# Exploring an antibody interface with a Spo0E family protein

The target is an aspartyl-phosphate phosphatase Spo0E family protein from an Anaerolineae bacterium.

Target sequence: MSETQGTISLKIARLEQQLKILSLQKQLSNNYPDHQAQLISKELTAQLQLQQMIEFRDKVYAPVNRQ

Starting antibody Fv, with the heavy (H:) and light (L:) chains each numbered sequentially: VH: QVQLVQSGAEVKKPGASVKVSCKASGYNFTDYIIHWVRQAPGQGLEWMGNIFPRLGSTNYAEKFKNRVTMTRDTSISTAYMELSRLRSDDTAVYYCARGRFARALPYWGQGTLVTVSS VL: DIVMTQSPLSLPVTPGEPASISCRSSQNLLSSDGNTLFEWYLQKPGQSPQLLIYKVSNRFSGVPDRFSGSGSGTDFTLKISRVEAEDVGVYYCFQYSFQPATFGQGTKVEIK

The predicted pose of the binder on its target:
């Protein structure tokens, strides 16, 4: 298995950075509704990918302090 | 064991604002999106928007975009929804819900009744 | 916005009999990433909504196997193989394949 806890954490962090960038791009595209719709679609996809990575991490590695 | 506990009922006049809180427990608050859904008396469910607590990033339904603000305080695991310039047709029960499975809503708060009347 | 149209809006049932609720979306719900983010919720009287089915056909944890979901594209169905008294309430379909997320208008299921 090529996935480690460290590798999964890096993929989660990369998806978080992608979501930060998409959020800024959405704010800057208010006057361009077609472009904004494309950004929203990309954000929804990245959110799904992030959720899948978090659930994989939690399934494979017990989460610390589940508060 | 996931719980979402919301603030109590509010009575407001038209033109005022309301801020509803949603305190989460039983999971890592920053890992999951919080959605806000409302239900007018005798009516169906209406999605208002969501917030990702880790980043504070939001998405709002266009209907509410100019009047709603969703925030969070990660130190107390609490999400907030503020609705301004209230009208009588904003009378509803307001729910928070935690997302999962790509945005399914398996865990809901108990709801907060907001009544707007003159 | 994607309109979710449920049929019927009112469904009187006899315990022990099957029931079926349909939901039609105004657009195909298959997103570009290959996901159909379609769910069924039940709101029992006086309660918050509860998730029954996610991603079209997956039962959420604790949901009895008498509930099943099916469909694709624009047409989706919730089936209850043998209705029980505890199944009364309002059923909602829901999509978040596209923003804004939208609910159907609800189907009230009650014992006749």
């Amino acid at each position: 298995m090529s996935e480690t806890q460290g590798t999964i954490s890096l993929k989660i962090a990369r998806l978080e950075q992608q979501l930060k960038i998409l959020s800024l791009q959405k704010q800057l595209s208010n006057n361009y509704p077609d472009h904004q719709a494309q950004l929203i679609s990309k954000e929804l996809t990245a959110q799904l990918q992030l959720q899948q990575m978090i659930e994989f991490r939690d399934k494979v590695y017990a989460p610390v302090n589940r508060q | 064991q996931v719980q979402l506990v919301q603030s109590g009922a509010e009575v407001k006049k038209p033109g005022a604002s309301v801020k509803v809180s949603c305190k989460a427990s039983g999971y890592n608050f920053t890992d999951y999106i919080i959605h806000w859904v409302r239900q007018a008396p005798g009516q169906g469910l209406e999605w208002m928007g969501n917030i990702f607590p880790r980043l504070g990033s939001t998405n709002y339904a266009e209907k509410f975009k100019n009047r709603v603000t969703m925030t969070r305080d990660t130190s107390i695991s609490t999400a907030y929804m503020e609705l301004s310039r209230l009208r009588s047709d904003d009378t509803a029960v307001y729910y928070c819900a935690r997302g999962r499975f790509a945005r399914a809503l398996p865990y809901w708060g108990q709801g907060t009744l907001v009544t707007v009347s003159s | 916005d994607i309109v979710m149209t449920q049929s019927p809006l009112s469904l009187p049932v006899t315990p022990g009999e099957p029931a079926s609720i349909s939901c039609r979306s105004s657009q195909n719900l298959l997103s570009s990433d290959g996901n159909t983010l379609f769910e069924w919720y039940l709101q029992k009287p006086g309660q918050s909504p509860q998730l029954l089915i996610y991603k079209v056909s997956n039962r959420f944890s604790g949901v009895p196997d008498r509930f099943s979901g099916s469909g694709s594209g624009t047409d989706f169905t919730l089936k209850i193989s043998r209705v029980e008294a505890e199944d009364v309430g309002v059923y909602y379909c829901f999509q978040y394949s596209f923003q804004p997320a939208t609910f159907g208008q609800g189907t009230k299921v009650e014992i006749k």

All structures and binding effects described here are predicted by computation, and none is measured in a laboratory.

## Design 1: H:Phe52

The substitution is H:phenylalanine 52 to valine, and predicted binding is much weaker. In the parent sequence, this CDR-H2 ring rests against Leu50 of the target (target residues carry no prefix). With valine, no reliable bound structure emerges. Both side chains are hydrophobic, so the likely problem is that valine lacks the reach and broad face of the ring.

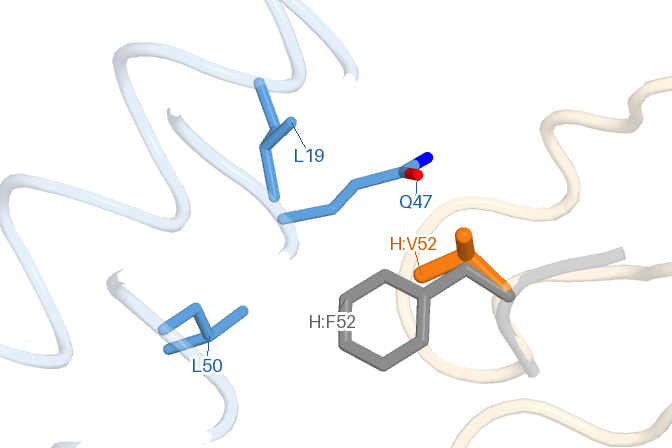
H:Phe52 (old side chain, gray) to valine (new, orange), with target residues Leu19, Gln47 and Leu50 in blue. Each close-up shows one of several predicted models, with close polar atoms joined by dashes; a bond that most other predictions lack is treated as absent in the text.

## Design 2: H:Phe29

Changing H:phenylalanine 29 to glutamine is predicted to be deleterious. Neither version of this CDR-H1 residue keeps in contact with the target, so the contacts do not explain the loss. A phenylalanine here commonly points into the antibody and supports the loop, a job that polar glutamine may do poorly.

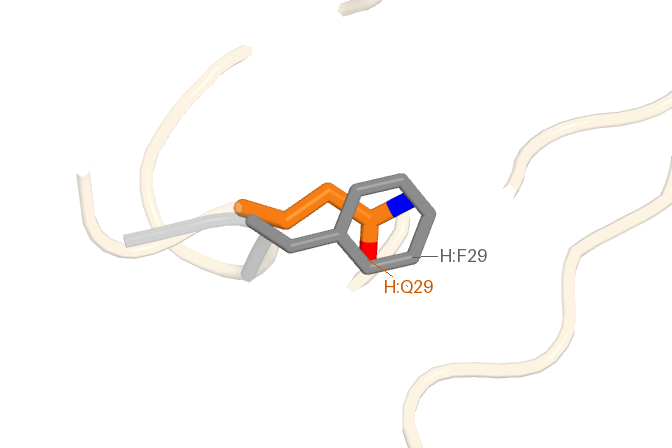
H:Phe29 to glutamine, with no target residue near enough to draw.

## Design 3: L:Asp33

With L:aspartate 33 changed to leucine, the design is inferior by the score. The CDR-L1 aspartate only grazes Thr45 and Leu48, whereas leucine settles against Thr45. Closer contact is evidently not enough. This spot may prefer a polar group that can accept a hydrogen bond from the threonine hydroxyl.

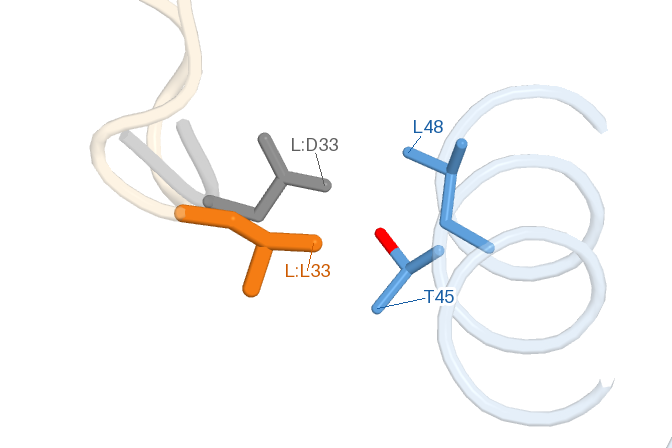
L:Asp33 to leucine, beside target Thr45 and Leu48.

## Design 4: L:Tyr96

Here L:tyrosine 96 goes to threonine, and predicted binding is weaker. The CDR-L3 tyrosine covers Leu44, while the shorter threonine has no lasting hold on the target.

Other contacts rearrange. L:Gln99 reaches Leu44, and Glu55 gains contacts with H:Tyr32 and the H:Phe101 backbone. However, H:Tyr32 leaves Gln51, and the salt bridge between H:Arg100 and Glu55 breaks. The result suggests that position 96 needs a large side chain.

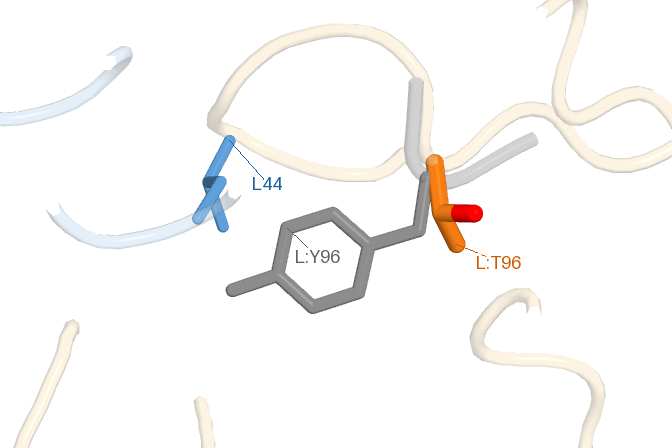
L:Tyr96 to threonine, next to target Leu44.

## Design 5: L:Tyr96 and L:Gln99

Combining L:tyrosine 96 to tryptophan with L:glutamine 99 to isoleucine is predicted to be neutral, and the parent sequence stays. Tryptophan spans both Leu44 and Leu48, and isoleucine adds Leu44 to the existing Ile40 contact. H:Tyr32 also gains a hydrogen bond to Glu55, and H:Phe52 reaches Leu19.

Against this, H:Asp31 loses its salt bridge with Arg57, and H:Arg103 no longer lies against Leu44. The gains and losses may simply cancel.

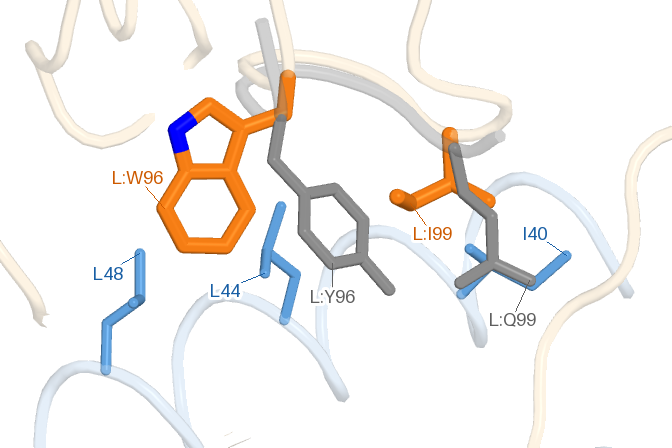
L:Tyr96 to tryptophan and L:Gln99 to isoleucine, with target Ile40, Leu44 and Leu48.

## Design 6: H:Phe101

Replacing H:phenylalanine 101 with lysine is predicted to be strongly deleterious. The CDR-H3 phenylalanine only brushes Gln51 and Glu55, yet the lysine version cannot be docked with confidence. A positive charge near Glu55 might look attractive, but such light contacts are a poor guide here. The loop may need a nonpolar side chain at this position.

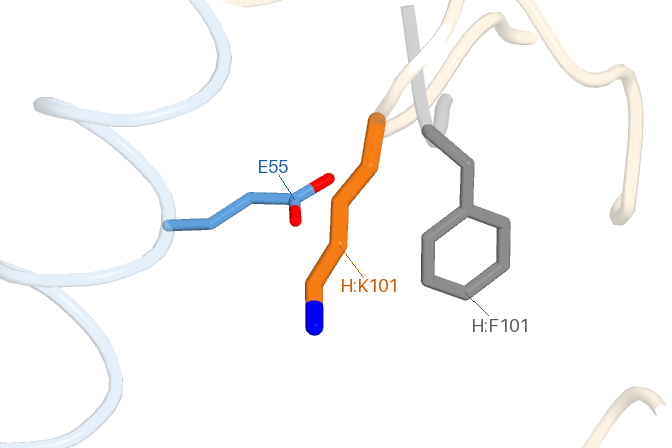
H:Phe101 to lysine, near target Glu55.

## Design 7: H:Ser57, H:Phe101, H:Arg103 and L:Phe60

This design changes H:serine 57 to threonine, H:phenylalanine 101 to tyrosine, H:arginine 103 to proline and L:phenylalanine 60 to alanine. It is inferior by the score.

Threonine firms up a faint CDR-H2 contact with Ser23, tyrosine stays as marginal as the ring it replaces, and CDR-L2 position 60 remains off the interface. The clearest loss is in CDR-H3, where H:Arg103 lies along Leu44 and hydrogen bonds to its backbone and to Gln47. Proline does none of this and may also constrain the loop, though its effect is not isolated.

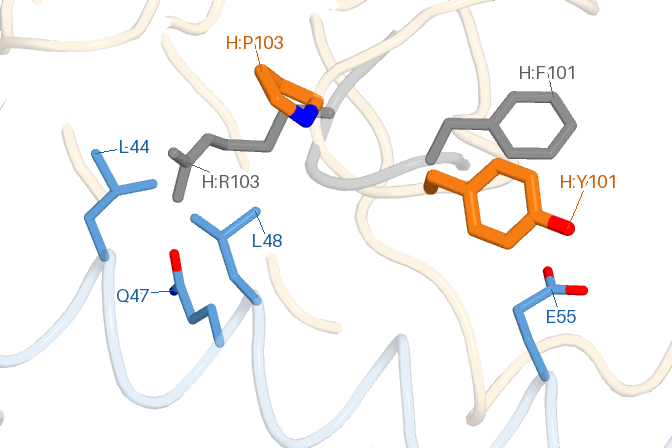
H:Phe101 to tyrosine and H:Arg103 to proline, with target Leu44, Gln47, Leu48 and Glu55.

## Design 8: H:Ala102, H:Arg103, L:Tyr96 and L:Gln99

The substitutions are H:alanine 102 to proline, H:arginine 103 to isoleucine, L:tyrosine 96 to tryptophan and L:glutamine 99 to tyrosine. Predicted binding comes out weaker.

Both CDR-H3 positions disengage, giving up the alanine's contact with Leu48 and the arginine's with Leu44 and Gln47. The new light-chain rings merely preserve the contacts with Leu44 and Ile40. Elsewhere, H:Tyr32 bonds to Glu55 and H:Phe52 reaches Leu19 and Gln47, while the salt bridge to Arg57 disappears. An altered CDR-H3 shape is one possible cause.

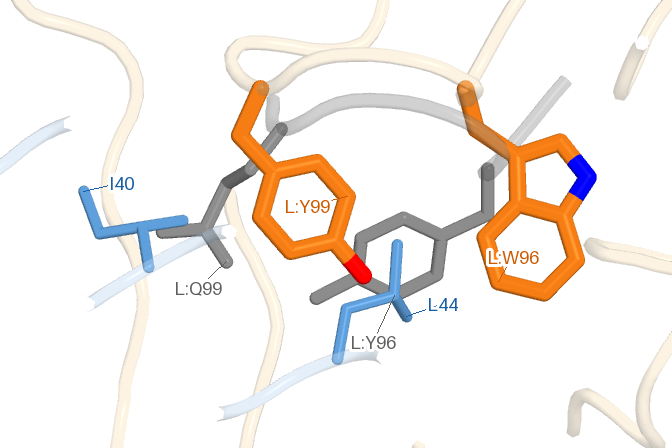
L:Tyr96 to tryptophan and L:Gln99 to tyrosine, beside target Ile40 and Leu44.

## Design 9: H:Ile33, H:Arg100, H:Arg103 and L:Tyr96

This set takes H:isoleucine 33 to leucine, H:arginine 100 to lysine, H:arginine 103 to valine and L:tyrosine 96 to tryptophan. Predicted binding is stronger, and all four enter the parent sequence.

In CDR-H1, leucine keeps the contact with Gln47. Lysine touches Glu55 without the arginine's salt bridge, and valine gives up the contacts at position 103. Meanwhile, tryptophan covers both Leu44 and Leu48, H:Tyr32 leans against Glu55, and the H:Phe101 backbone hydrogen bonds to Gln51.

No single substitution can take the credit. Still, the hydrogen bonds of H:Arg103 are dispensable in this combination, so their loss is an incomplete explanation for designs 7 and 8. The prolines in those designs remain suspects.

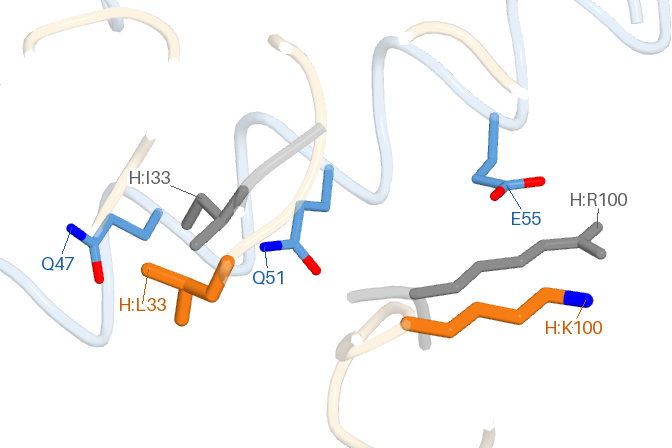
H:Ile33 to leucine and H:Arg100 to lysine, with target Gln47, Gln51 and Glu55.

## Design 10: H:Tyr27, H:Leu33, H:Ser57 and H:Asn59

Changing H:tyrosine 27 to serine, H:leucine 33 to glutamine, H:serine 57 to lysine and H:asparagine 59 to lysine is predicted to be highly deleterious. The complex cannot be modelled reliably.

In the parent sequence, H:Tyr27 makes no steady contact, H:Leu33 meets Gln47, and H:Ser57 skims Ser23, Glu43 and Gln47. H:Asn59 hydrogen bonds to both Lys26 and Glu43, which suits an amide that can accept and donate. Lysine can only donate, and two new positive charges near Lys26 may be repelled.

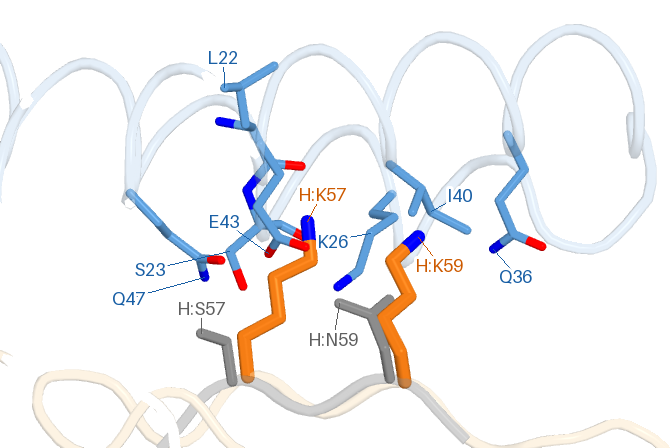
H:Ser57 and H:Asn59, each to lysine, overlaid on the parent pose near target Ser23, Lys26, Glu43 and Gln47.

## Design 11: H:Tyr32 and H:Phe52

Pairing H:tyrosine 32 to phenylalanine with H:phenylalanine 52 to arginine gives a design that is far inferior by the score. Its placement on the target is uncertain. In the parent, H:Tyr32 sits against Gln51 and Glu55 and hydrogen bonds to the latter, while H:Phe52 touches Leu19 and Leu50. The pair removes the tyrosine hydroxyl and puts a charge beside two leucines, and either change could be costly.

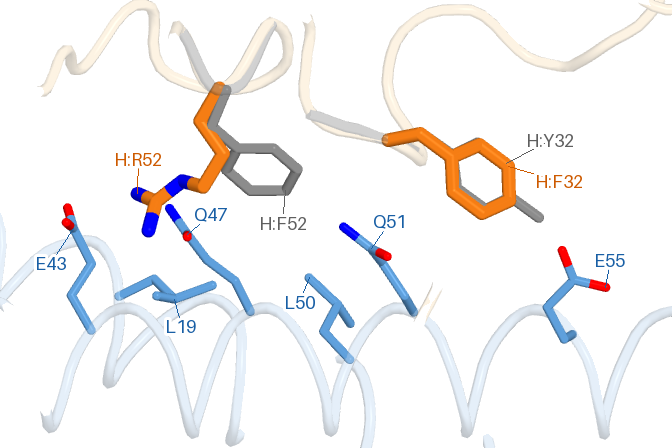
H:Tyr32 to phenylalanine and H:Phe52 to arginine, overlaid on the parent pose with target Leu19, Leu50, Gln51 and Glu55.

## Design 12: H:Tyr32, H:Leu33, H:Leu55 and L:Leu37

Here H:tyrosine 32 becomes histidine, H:leucine 33 phenylalanine, H:leucine 55 lysine and L:leucine 37 valine. Predicted binding is far weaker, with no dependable bound structure.

Histidine may fall short of Glu55, and phenylalanine may crowd Gln47. H:Leu55 in CDR-H2 nestles against Leu19 and Lys20, so lysine would bring like charges together. L:Leu37 in CDR-L1 has only glancing contact with Leu44 and Leu48. These effects cannot be separated.

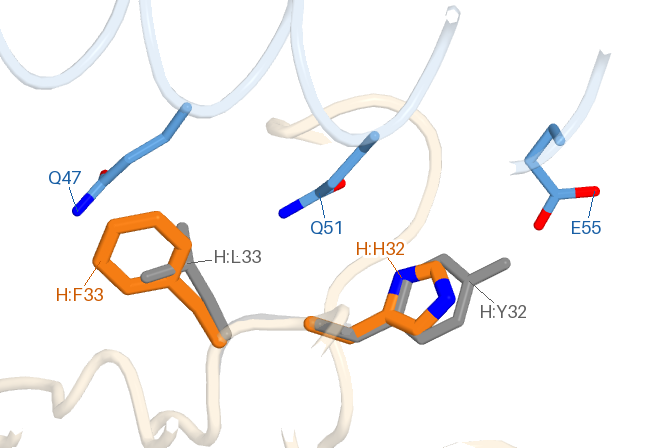
H:Tyr32 to histidine and H:Leu33 to phenylalanine, overlaid on the parent pose near target Gln47, Gln51 and Glu55.

## Design 13: H:Leu55, H:Thr58, H:Phe101 and L:Leu37

The substitutions are H:leucine 55 to phenylalanine, H:threonine 58 to isoleucine, H:phenylalanine 101 to glycine and L:leucine 37 to methionine. Together they are predicted to be severely deleterious, and the binding geometry is unresolved.

In the parent, H:Phe101 touches Gln52 and bonds to Gln51 through its backbone. Glycine removes the side chain and may loosen the loop. The other changes could disturb H:Leu55's fit against Leu19 and Lys20, H:Thr58's backbone bond to Lys26, or the packing around L:Leu37.

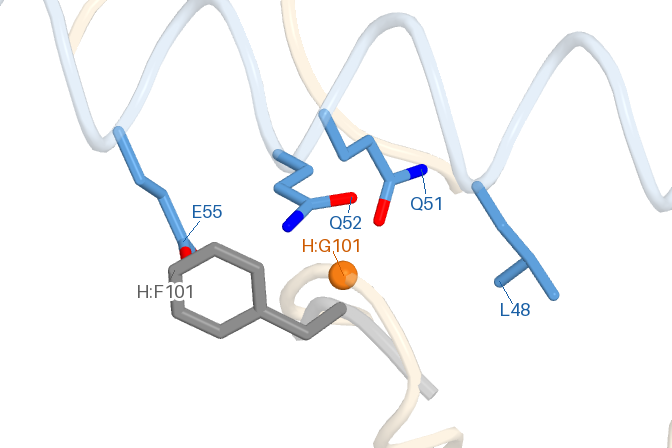
H:Phe101 to glycine, with target Leu48, Gln51, Gln52 and Glu55.

## Design 14: H:Phe101

On its own, H:phenylalanine 101 to leucine is predicted to be beneficial, and it joins the parent sequence. Leucine retains the backbone hydrogen bond to Gln51 and extends side-chain contact from Gln52 alone to Gln51, Gln52 and Glu55. Nearby, H:Phe52 takes over the Gln47 contact from H:Leu33.

Although these target residues are polar, their carbon stems offer a nonpolar surface. A branched leucine seems to fit it better than a flat ring, a reading consistent with the poorer designs carrying lysine, tyrosine or glycine here.

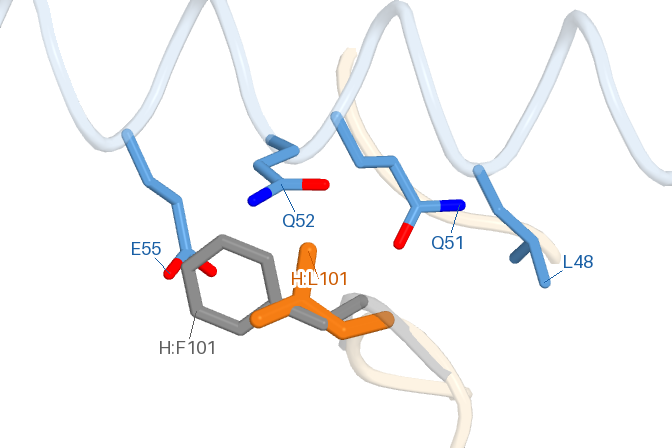
H:Phe101 to leucine, among target Leu48, Gln51, Gln52 and Glu55.

## Design 15: H:Asp31

Changing H:aspartate 31 to phenylalanine leaves predicted binding essentially unchanged, so it is not carried forward. The CDR-H1 aspartate touches Ile54 and sits near the like charge of Asp58. Phenylalanine removes that charge and adds contact with Leu50, but H:Arg54 loses its packing against Glu16, which may offset the benefit.

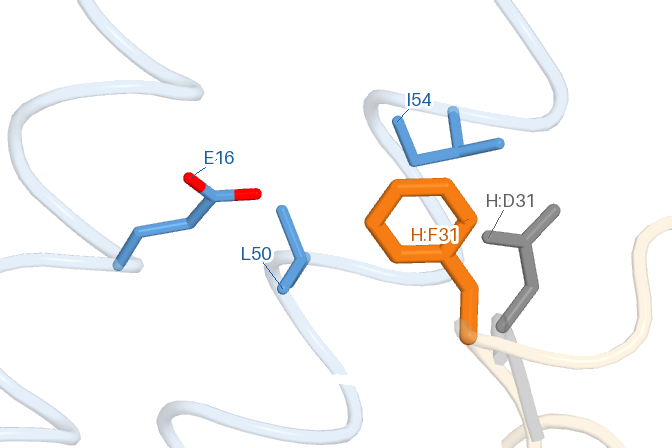
H:Asp31 to phenylalanine, with target Glu16, Leu50 and Ile54.

## Design 16: H:Lys100 and L:Gln99

With H:lysine 100 to arginine and L:glutamine 99 to isoleucine, the design is superior by the score and becomes the parent sequence. The lysine by now only skims Gln51 and Glu55, and returning to arginine restores the salt bridge with Glu55. Isoleucine keeps the Ile40 contact with a better-matched hydrophobic side chain. Both are plausible contributors, but neither is tested alone.

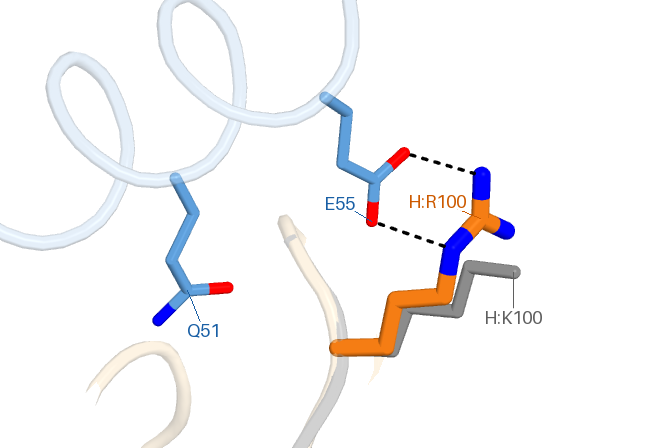
H:Lys100 to arginine, beside target Gln51 and Glu55.

## Design 17: H:Phe52 and H:Arg100

Taking H:phenylalanine 52 to threonine and H:arginine 100 to tyrosine makes predicted binding weaker. The phenylalanine spans Leu19, Gln47 and Leu50, whereas threonine hardly reaches Gln47. Tyrosine rests against Glu55 and hydrogen bonds to it, but cannot form a salt bridge.

H:Leu33 regains Gln47 and H:Ser57 bonds to Lys26 and Glu43, while H:Asn59 loses its Glu43 bond and H:Tyr32 its packing against Glu55. The new polar contacts apparently do not make up for what is lost.

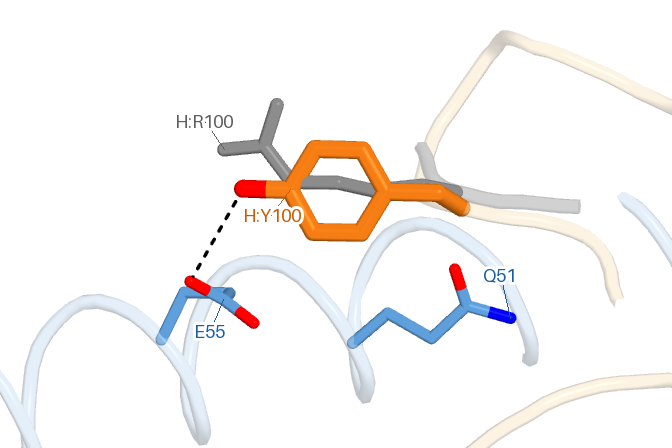
H:Arg100 to tyrosine, beside target Gln51 and Glu55.

## Design 18: H:Tyr32, H:Phe52, L:Asp33 and L:Ile99

This design changes H:tyrosine 32 to alanine, H:phenylalanine 52 to aspartate, L:aspartate 33 to alanine and L:isoleucine 99 to lysine. It is far inferior by the score and yields no trustworthy complex. The alanines remove the groups that hydrogen bond to Glu55 and Thr45 in the parent. The other two substitutions put charges where nonpolar side chains meet Leu19, Leu50 and Ile40. Any of these could contribute.

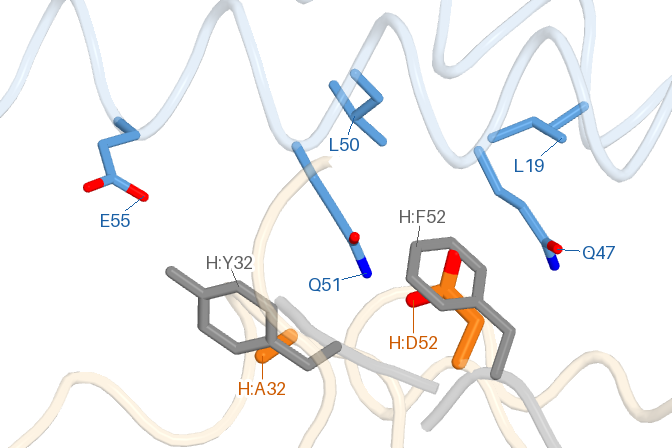
H:Tyr32 to alanine and H:Phe52 to aspartate, with target Leu19, Gln47, Leu50, Gln51 and Glu55.

## What this target wants

Design 16 is the best overall, with much stronger predicted binding than the starting antibody and a confidently modelled interface. It differs from the start at H:Leu33, H:Leu101, H:Val103, L:Trp96 and L:Ile99.

Final sequence: VH: QVQLVQSGAEVKKPGASVKVSCKASGYNFTDYLIHWVRQAPGQGLEWMGNIFPRLGSTNYAEKFKNRVTMTRDTSISTAYMELSRLRSDDTAVYYCARGRLAVALPYWGQGTLVTVSS VL: DIVMTQSPLSLPVTPGEPASISCRSSQNLLSSDGNTLFEWYLQKPGQSPQLLIYKVSNRFSGVPDRFSGSGSGTDFTLKISRVEAEDVGVYYCFQWSFIPATFGQGTKVEIK

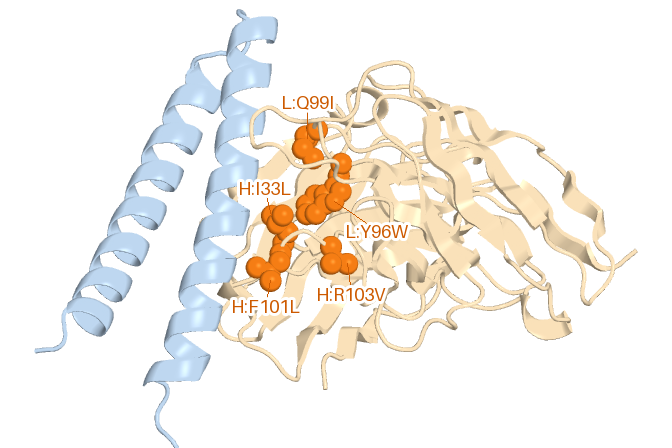
The final complex, with the target in pale blue, the binder in pale orange and side chains that differ from the start as orange spheres.

The predictions favor well-fitted nonpolar side chains against the target's helices. H:Phe52 covers Leu19, Gln47 and Leu50, and every design that replaces it does worse. Leucine is the best residue tried at H:101, against Gln51, Gln52 and Glu55. H:Leu55 meets Leu19 and Lys20. In the light chain, L:Trp96 covers Leu44 and Leu48 and L:Ile99 meets Ile40, though these two help only in combination with other substitutions.

Around them, the favored design pairs complementary polar groups. Glu55 takes a salt bridge from H:Arg100 and a hydrogen bond from H:Tyr32. H:Arg54 pairs with Glu16, H:Asn59 bridges Lys26 and Glu43, and L:Asp33 bonds to Thr45. Most of these are not tested individually.

The predictions argue against shrinking H:52 or L:96, placing charge at H:52 or H:101, and making H:Phe29 polar, even though it lies off the interface. Proline at H:102 or H:103 is a more tentative warning. Nor is extra hydrophobic contact automatically favored: it is predicted to be neutral at H:31 and deleterious at L:33.